The target is the DUF7344 domain-containing protein from Halegenticoccus soli.

Target sequence: MTLSEHLLSLAKPARRAVLRQVSENAPHDISSLSEREELAEGHAEDLCLQLHHVHLPKLEKRGYIRYDRETGTITKGPNFDEIDSVLRSLNEYEDELVDP

Starting antibody Fv, numbered sequentially along each chain: VH: QVQLQQSGPELVKPGASVKMSCKASGYTFTNSVIGWVKQRTGQGLEWIGEIVVKEDKIYYNEKFKDKATLTADKSSNTAYMQLSSLTSEDSAVYFCAREDFELDDSYAYWGQGTTVTVSS VL: DIELTQSPASLSASVGETVTITCRASGNLLYYLAWYQQKQGKSPQLLVYKVNSLVDGVPSRFSGSGSGTQYSLKINSLQPEDFGSYYCQHIFYSGGITFGGGTKLEIK

In silico complex, binder last:
Amino acid sequence: MTLSEHLLSLAKPARRAVLRQVSENAPHDISSLSEREELAEGHAEDLCLQLHHVHLPKLEKRGYIRYDRETGTITKGPNFDEIDSVLRSLNEYEDELVDP
Amino acid sequence: QVQLQQSGPELVKPGASVKMSCKASGYTFTNSVIGWVKQRTGQGLEWIGEIVVKEDKIYYNEKFKDKATLTADKSSNTAYMQLSSLTSEDSAVYFCAREDFELDDSYAYWGQGTTVTVSS
Amino acid sequence: DIELTQSPASLSASVGETVTITCRASGNLLYYLAWYQQKQGKSPQLLVYKVNSLVDGVPSRFSGSGSGTQYSLKINSLQPEDFGSYYCQHIFYSGGITFGGGTKLEIK
């Protein structure tokens, strides 16, 4: 996959949060992420829908994660190591940037 | 440039099967998502399903789950759709389309369509 | 499953007029709606993604708007090349992917 494709996936705070959790603790139950209102686009009450119906399917379609909808758990996909290396590079600068 | 070239028109009998192709060029096929769309004459667009080529993972519209079979061949950069147990209701133009990550996974690239005519 | 209802089903208008096509959803689309144009005998072409983002090369006389369950495509100052059919589409995996029924825009 191209760098641009990885960066587009990483452009959303919710997707970065999912990938960080999977990097640290896979398999991971994402229910705790749905409580982080700052991850929502638009209305905070839509965050759970956004995670389950938009963000996780997008990461799965790109091979970054494998998502089990019945258990709500995620594991690393075949492209995870590629995007994780980009994500780790971004993490070293994140505290110095204002993320709108 | 991204191009999707579809196979030619098919004239088939009821009860038969047909397999059509969608050959991709101008991009990395293995990282693509290829969708399939039906359009009957004078009718609207109907989503059939899509295949995530890298994972060989297939999402179907429930209406087409027992009608269509989506596959992909990475070595030839070609996606396929097979339609089974054909009836006159399957007579339509079938499009393949590719998602674009930069356009929020919308279908940015379309094949020219394959016309299937089911006649007795 | 999310159903999309487009209105009107057909529309006649003159060059230079402004028209609005609507797409009503049976559930919240989370701002993930696209609009396609299909000229007679041709493949569909993406015009608008993510509700209101124009694809490069699409004229600025096209605009998308909406949220929740109500969405619109507006075409200001119609040109001869704008006549054809228009479809909305949502991109929402657990609710399925579906198209609206279409709106046929004909020259008056």

All structures here are computer models, and every effect on binding is predicted from them rather than measured.

## Trial 1: heavy-chain K57R

K57R, in CDR-H2, is predicted to leave binding about the same. Arginine keeps the lysine's packing and salt bridge with target E60. It also keeps an unfavorable positive neighbor, now target R66 instead of R69, so the electrostatics probably change little.

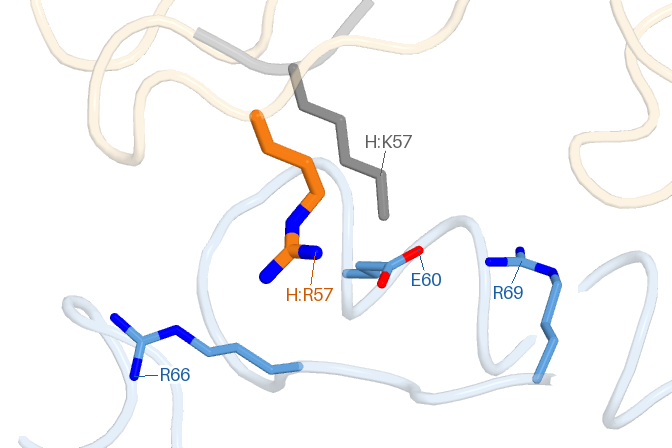
Heavy-chain K57R near target E60, R66 and R69, with the old side chain gray, the new one orange and target residues blue. Here and below, any dashes link polar atoms that lie close in one sampled model; only those that persist from model to model count as bonds in the text.

## Trial 2: heavy-chain N31D

N31D, in CDR-H1, makes no clear difference to predicted binding. The asparagine rests against target M1, while the aspartate loses that contact and sits near the like charge of target E5. Neither change looks helpful, yet the model tolerates them.

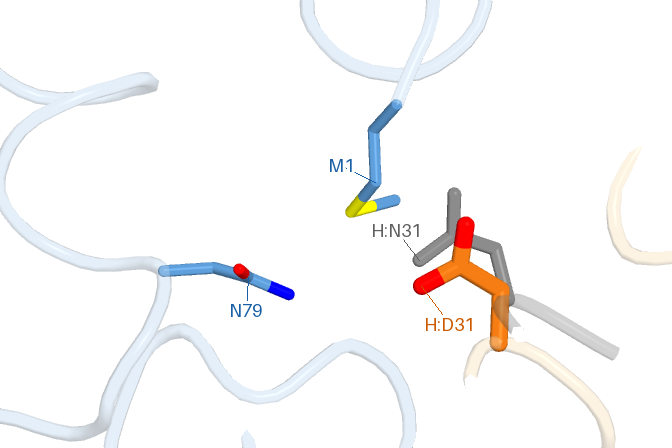
Heavy-chain N31D with target M1 and N79.

## Trial 3: heavy-chain E50P/D105P

Together, E50P in CDR-H2 and D105P in CDR-H3 are predicted to weaken binding. E50 forms a salt bridge with target K61, and D105 pairs with target K58 and R62. Neither proline holds a steady contact. Heavy-chain D104 picks up target R62 and light-chain Y93 gains contacts with target H53 and V54, but these apparently fall short. Lost charge pairing is the likely cause, though proline may also distort the backbone.

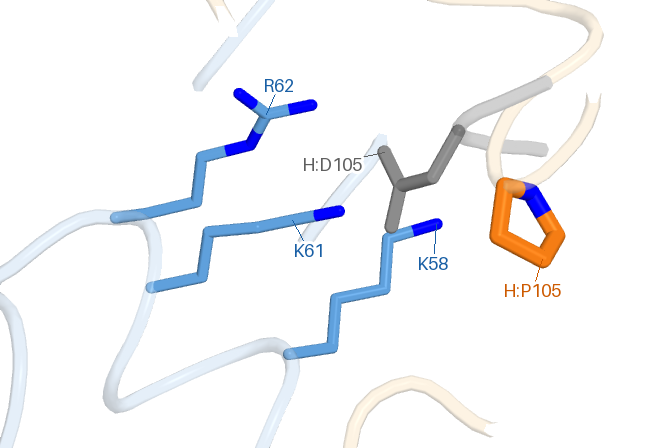
Heavy-chain D105P with target K58, K61 and R62.

## Trial 4: heavy-chain K54N/Y59K

With K54N/Y59K, both in CDR-H2, predicted binding is essentially unchanged. K54 only grazes target N79, and Y59 hydrogen-bonds to target E60. Neither replacement engages the target consistently, while heavy-chain E55 gains packing against target G63. The original contacts seem dispensable here.

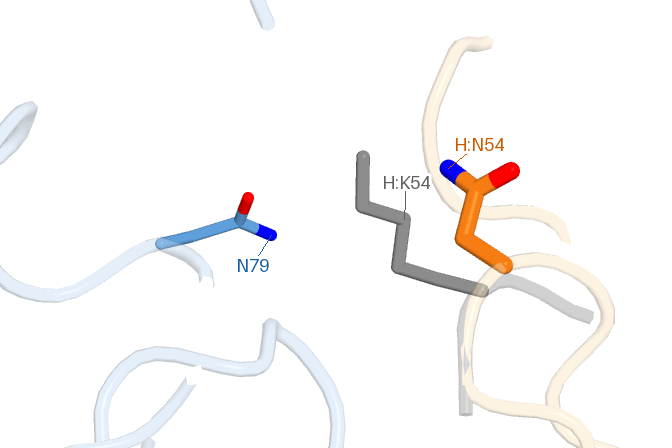
Heavy-chain K54N with target N79.

## Trial 5: heavy-chain N31P, light-chain F92Y

Heavy-chain N31P with light-chain F92Y, in CDR-L3, is predicted to bind about as tightly as the reference. Proline still packs against target M1, but tyrosine only brushes target H53, where the phenylalanine packed. Elsewhere, heavy-chain K54 gains a salt bridge with target E82 and heavy-chain Y59 loses its hydrogen bond to target E60, among other shifts that may cancel out.

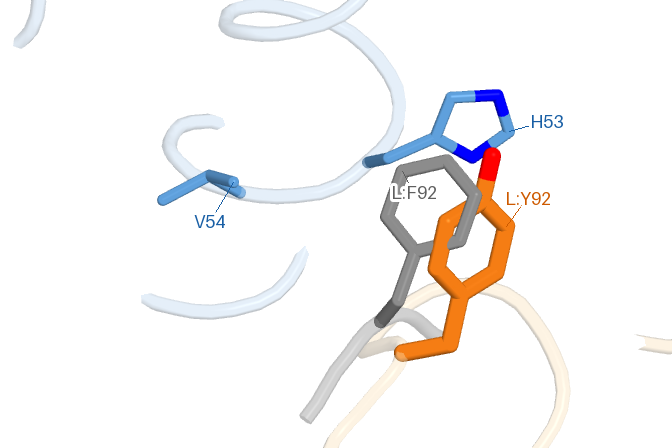
Light-chain F92Y with target H53 and V54.

## Trial 6: heavy-chain E102L, light-chain G95Y

Heavy-chain E102L with light-chain G95Y is predicted to strengthen binding, and this design becomes the reference. In CDR-H3, E102 lies against target L8, whereas the leucine packs on target S4 and E5 in the same helix. Removing an acid from the neighborhood of E5 plausibly helps. In CDR-L3, the glycine has no stable contact, and the tyrosine adds a ring against target H53. Heavy-chain N31 also gains a hydrogen bond to target N79. Either mutation, or both, could account for the gain.

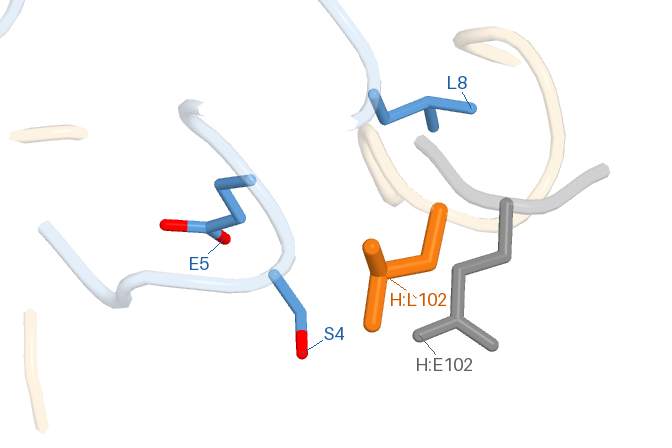
Heavy-chain E102L with target S4, E5 and L8.

## Trial 7: heavy-chain E99D, light-chain Y95S

The design carrying heavy-chain E99D and light-chain Y95S is predicted to bind more weakly. In CDR-H3, E99 forms a salt bridge with target K61, but the shorter aspartate pairs with target R62 instead. Serine gives up the tyrosine's packing on target H53, and heavy-chain N31 loses its hydrogen bond to target N79. The glutamate's reach and the ring's bulk may both matter, but the trial cannot separate them.

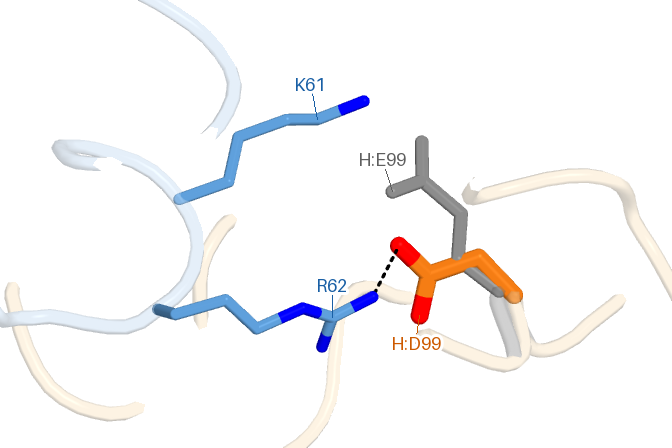
Heavy-chain E99D with target K61 and R62.

## Trial 8: light-chain L30N

L30N, in CDR-L1, has little effect on predicted binding. The leucine lies across target D46, L49 and Q50, while the asparagine makes only glancing contact with target V54. Since losing that packing costs so little, the leucine probably contributes only modestly.

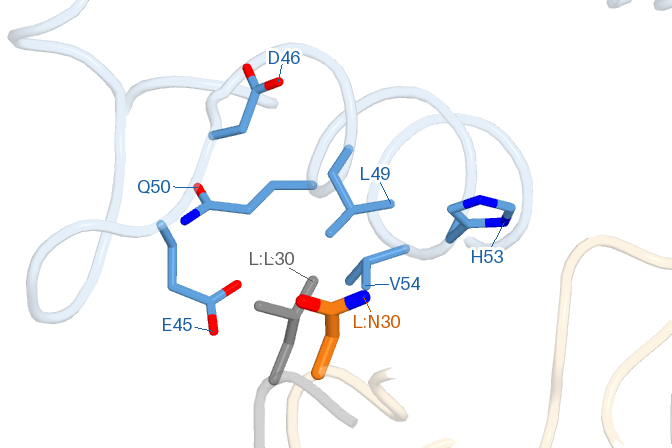
Light-chain L30N with target E45, D46, L49, Q50, H53 and V54.

## Trial 9: heavy-chain E55D

E55D, in CDR-H2, is predicted to bind more tightly and is carried into the reference. The glutamate forms a salt bridge with target R66 and packs on target P78. Aspartate keeps both and also packs against R66, while heavy-chain F101 gains contact with target K61. With the charge unchanged, the benefit probably comes from a snugger fit of the shorter, less flexible side chain.

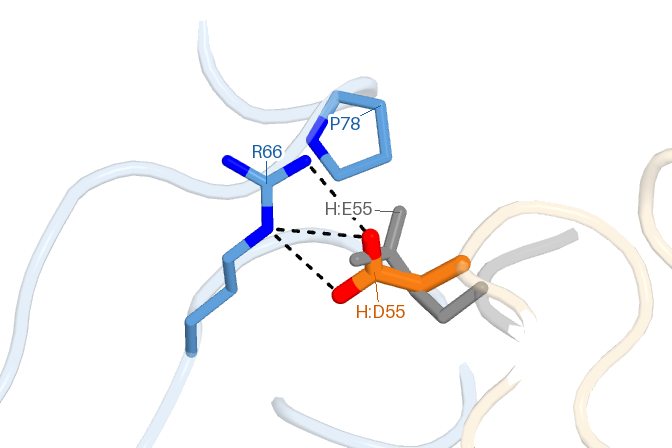
Heavy-chain E55D with target R66 and P78.

## Trial 10: heavy-chain K57Y/F101E

K57Y/F101E is predicted to weaken binding sharply. K57 has only a marginal contact with target E60 in this reference, and tyrosine makes no lasting one. In CDR-H3, F101 nestles among target M1, E5, K61 and R62. Glutamate packs on target L8 and R62 and forms a salt bridge with R62, but it loses M1 and K61 and brings a negative charge near E5. The binding pose shifts, and heavy-chain N31, K54 and D55 lose contacts. Losing the ring is the likelier cause, although it is not tested alone.

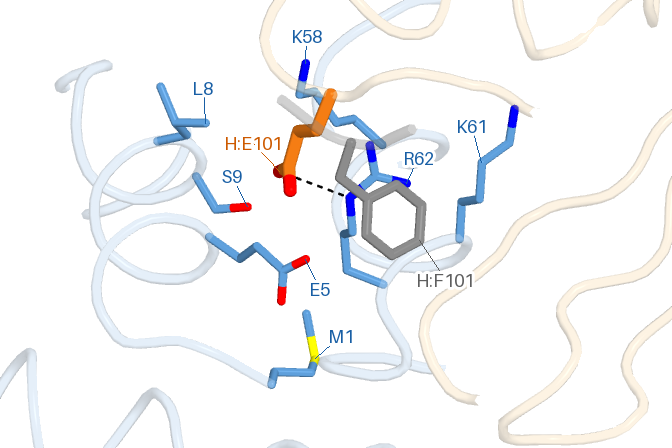
Heavy-chain F101E with target M1, E5, L8, S9, K58, K61 and R62.

## Trial 11: heavy-chain V33N/L102R, light-chain L30V

Combining heavy-chain V33N/L102R with light-chain L30V is predicted to make binding much weaker. In CDR-H1, V33 packs against target K61, and asparagine trades this for a hydrogen bond to that residue's backbone. Arginine loses the leucine's hold on target S4 and E5, and the light-chain valine no longer reaches target L49. Heavy-chain F101 also slips from target M1 and K61 toward L8. Given how well light-chain L30N is tolerated, suspicion falls mainly on the loss of nonpolar packing in the heavy chain.

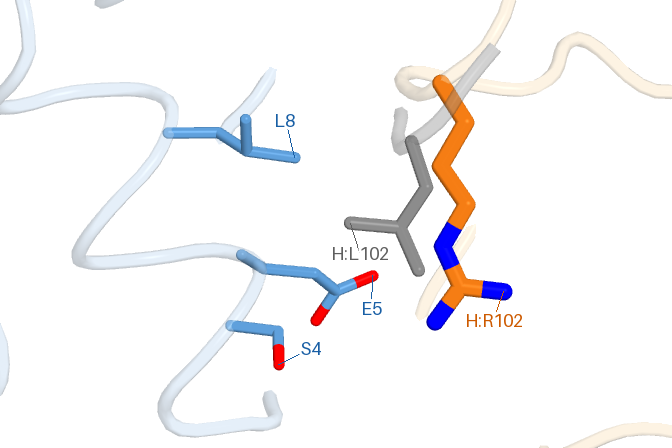
Heavy-chain L102R with target S4, E5 and L8.

## Trial 12: heavy-chain E99D/F101D

The E99D/F101D design is predicted to bind far more weakly. D99 again leaves target K61 for R62. D101 forms salt bridges with target K58 and R62, but it gives up the phenylalanine's packing on target M1, E5 and K61 and sits close to the charge of E5. Heavy-chain N31, D55 and L102 lose contacts too. Even beside this basic patch, new salt bridges do not appear to replace the lost packing and the pairing with K61.

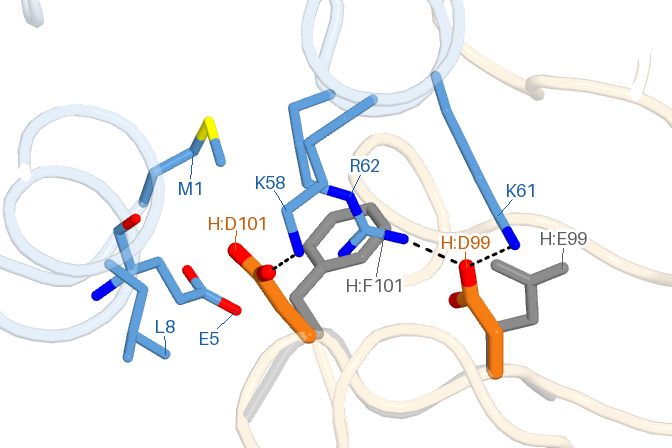
Heavy-chain E99D/F101D with target M1, E5, L8, K58, K61 and R62.

## Trial 13: heavy-chain N31S/V33D

A large drop in predicted binding follows N31S/V33D. N31 packs on target M1 and hydrogen-bonds to target N79, whereas serine just skims target R62. Aspartate swaps the valine's packing on target K61 for a salt bridge with R62, and heavy-chain D55 loses its pairing with target R66. Position 31 accepted other residues in earlier designs, which points toward V33D. The nonpolar stem of target K61 may need a nonpolar neighbor.

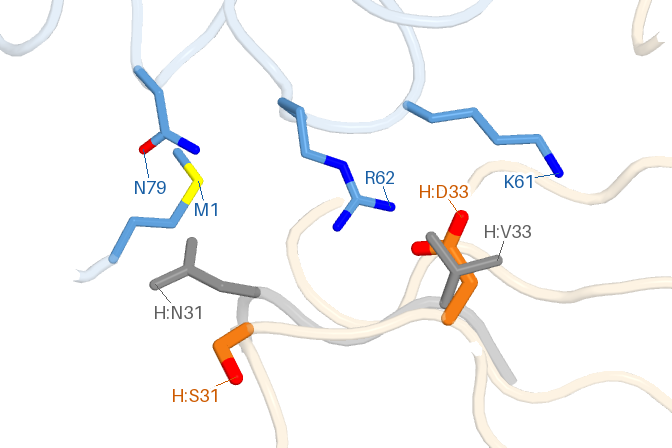
Heavy-chain N31S/V33D with target M1, K61, R62 and N79.

## Trial 14: light-chain L30Y/Y93L/S94P

L30Y/Y93L/S94P is predicted to strengthen binding, and the reference takes on all three mutations. L30 touches only target L49 in the preceding model, while the larger tyrosine spreads across target D46, L49, Q50 and V54. In CDR-L3, Y93 packs on target H53 and P57. Leucine packs on P57 and K61 instead and makes a backbone hydrogen bond to H53. Proline gives up the serine's hydrogen bond to H53, packs against target R69 and may stiffen the loop. Heavy-chain D105 also gains a salt bridge with target K61. Broader coverage of the target helices is a reasonable explanation, but no single mutation can be credited.

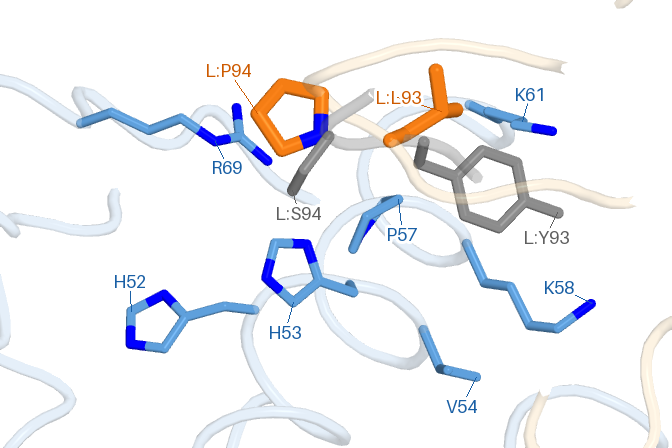
Light-chain Y93L/S94P with target H52, H53, V54, P57, K58, K61 and R69.

## Trial 15: light-chain F92G

F92G is predicted to weaken binding. The phenylalanine packs against target H53, and glycine has no side chain to take its place. Light-chain Y30 picks up H53 at the expense of target D46 and L49, and heavy-chain D105 loses its salt bridge with target K61. New packing by light-chain Y32 on target V54 and K58 does not seem to compensate. The ring probably both covers H53 and keeps its neighbors in position.

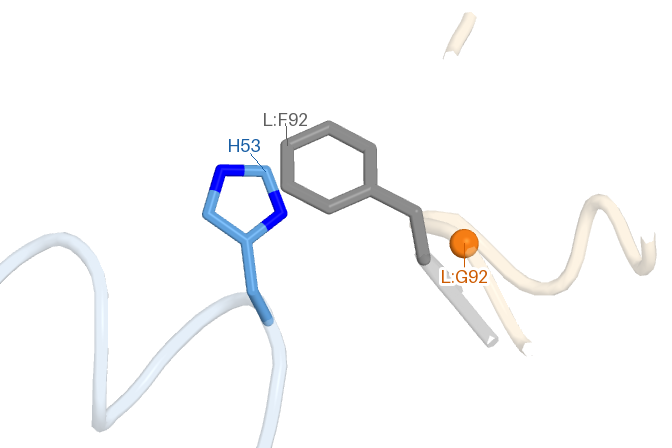
Light-chain F92G with target H53.

## Trial 16: heavy-chain D105S

D105S on its own is predicted to weaken binding greatly. The aspartate forms salt bridges with target K58, K61 and R62, while the neutral serine makes only faint contact with K61 and R62. Heavy-chain F101 also loses its packing on K61. This suggests that a negative charge here anchors CDR-H3 in the basic cluster, which fits the result with E50P/D105P.

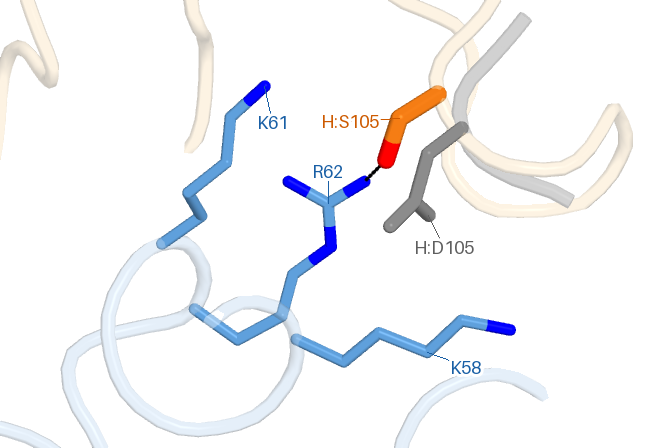
Heavy-chain D105S with target K58, K61 and R62.

## Trial 17: heavy-chain N31W/F101Y/D105W

N31W/F101Y/D105W is predicted to bind much more weakly. In the reference, N31 contacts target M1 and N79, F101 packs among target M1, E5, K61 and R62, and D105 pairs with the basic cluster. The mutant cannot be placed on the target with confidence, so its contacts offer no explanation. Losing the charge of D105 could be enough, and the extra bulk may add to the problem.

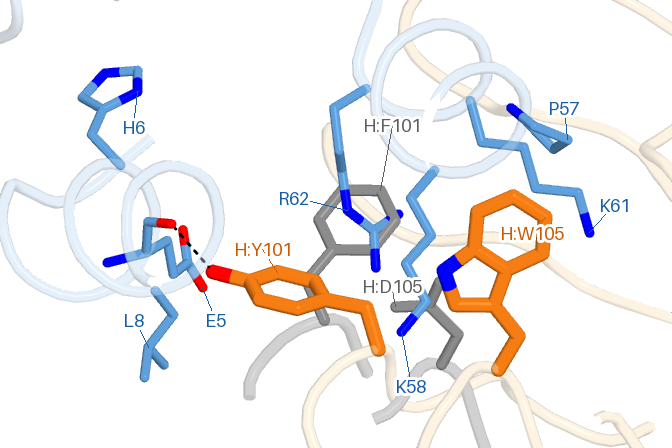
Heavy-chain F101Y/D105W with target E5, H6, L8, P57, K58, K61 and R62.

## The final design and what the target wants

The best design is the one from trial 14, carrying heavy-chain E55D/E102L and light-chain L30Y/Y93L/S94P/G95Y. It is predicted to bind far more tightly than the starting antibody, and its modelled interface is confident.

Final sequence: VH: QVQLQQSGPELVKPGASVKMSCKASGYTFTNSVIGWVKQRTGQGLEWIGEIVVKDDKIYYNEKFKDKATLTADKSSNTAYMQLSSLTSEDSAVYFCAREDFLLDDSYAYWGQGTTVTVSS VL: DIELTQSPASLSASVGETVTITCRASGNLYYYLAWYQQKQGKSPQLLVYKVNSLVDGVPSRFSGSGSGTQYSLKINSLQPEDFGSYYCQHIFLPYGITFGGGTKLEIK

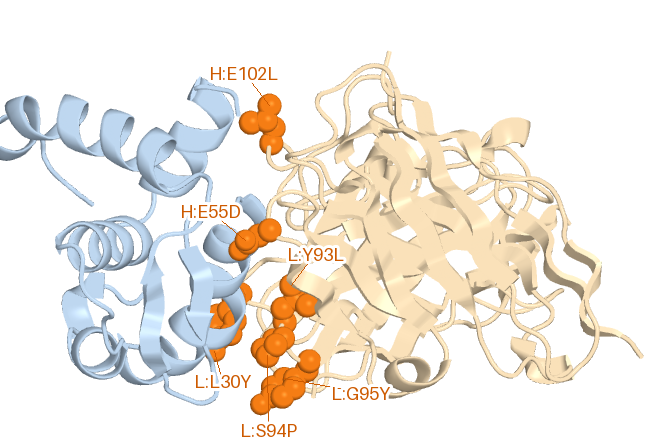
The whole final complex, with the target pale blue, the binder pale orange and the side chains that differ from the start as orange spheres.

The predictions favor a binder that meets target K58, K61 and R62 with both negative charge and nonpolar packing. Heavy-chain D105 is the best-supported anchor, with heavy-chain E50, E99 and D104 supplying further salt bridges. Beside them, heavy-chain V33 and F101 pack against K61, and heavy-chain L102 covers target S4, E5 and L8, although the evidence for these side chains comes from combined mutations. At target R66, the short acid of heavy-chain D55 is preferred to glutamate.

On the light chain, the models favor rings against target H53, most clearly F92 and probably Y95. Light-chain Y30, L93 and P94 are favored as a set, extending the packing from target D46 to R69. Heavy-chain positions 31, 54, 57 and 59 look more forgiving.

The predictions argue against removing the charge of heavy-chain D105 or the ring of light-chain F92. Designs that shorten heavy-chain E99, or put polar or charged residues at heavy-chain 33, 101 or 102 in place of nonpolar ones, also fare poorly, even when they gain a salt bridge to target R62.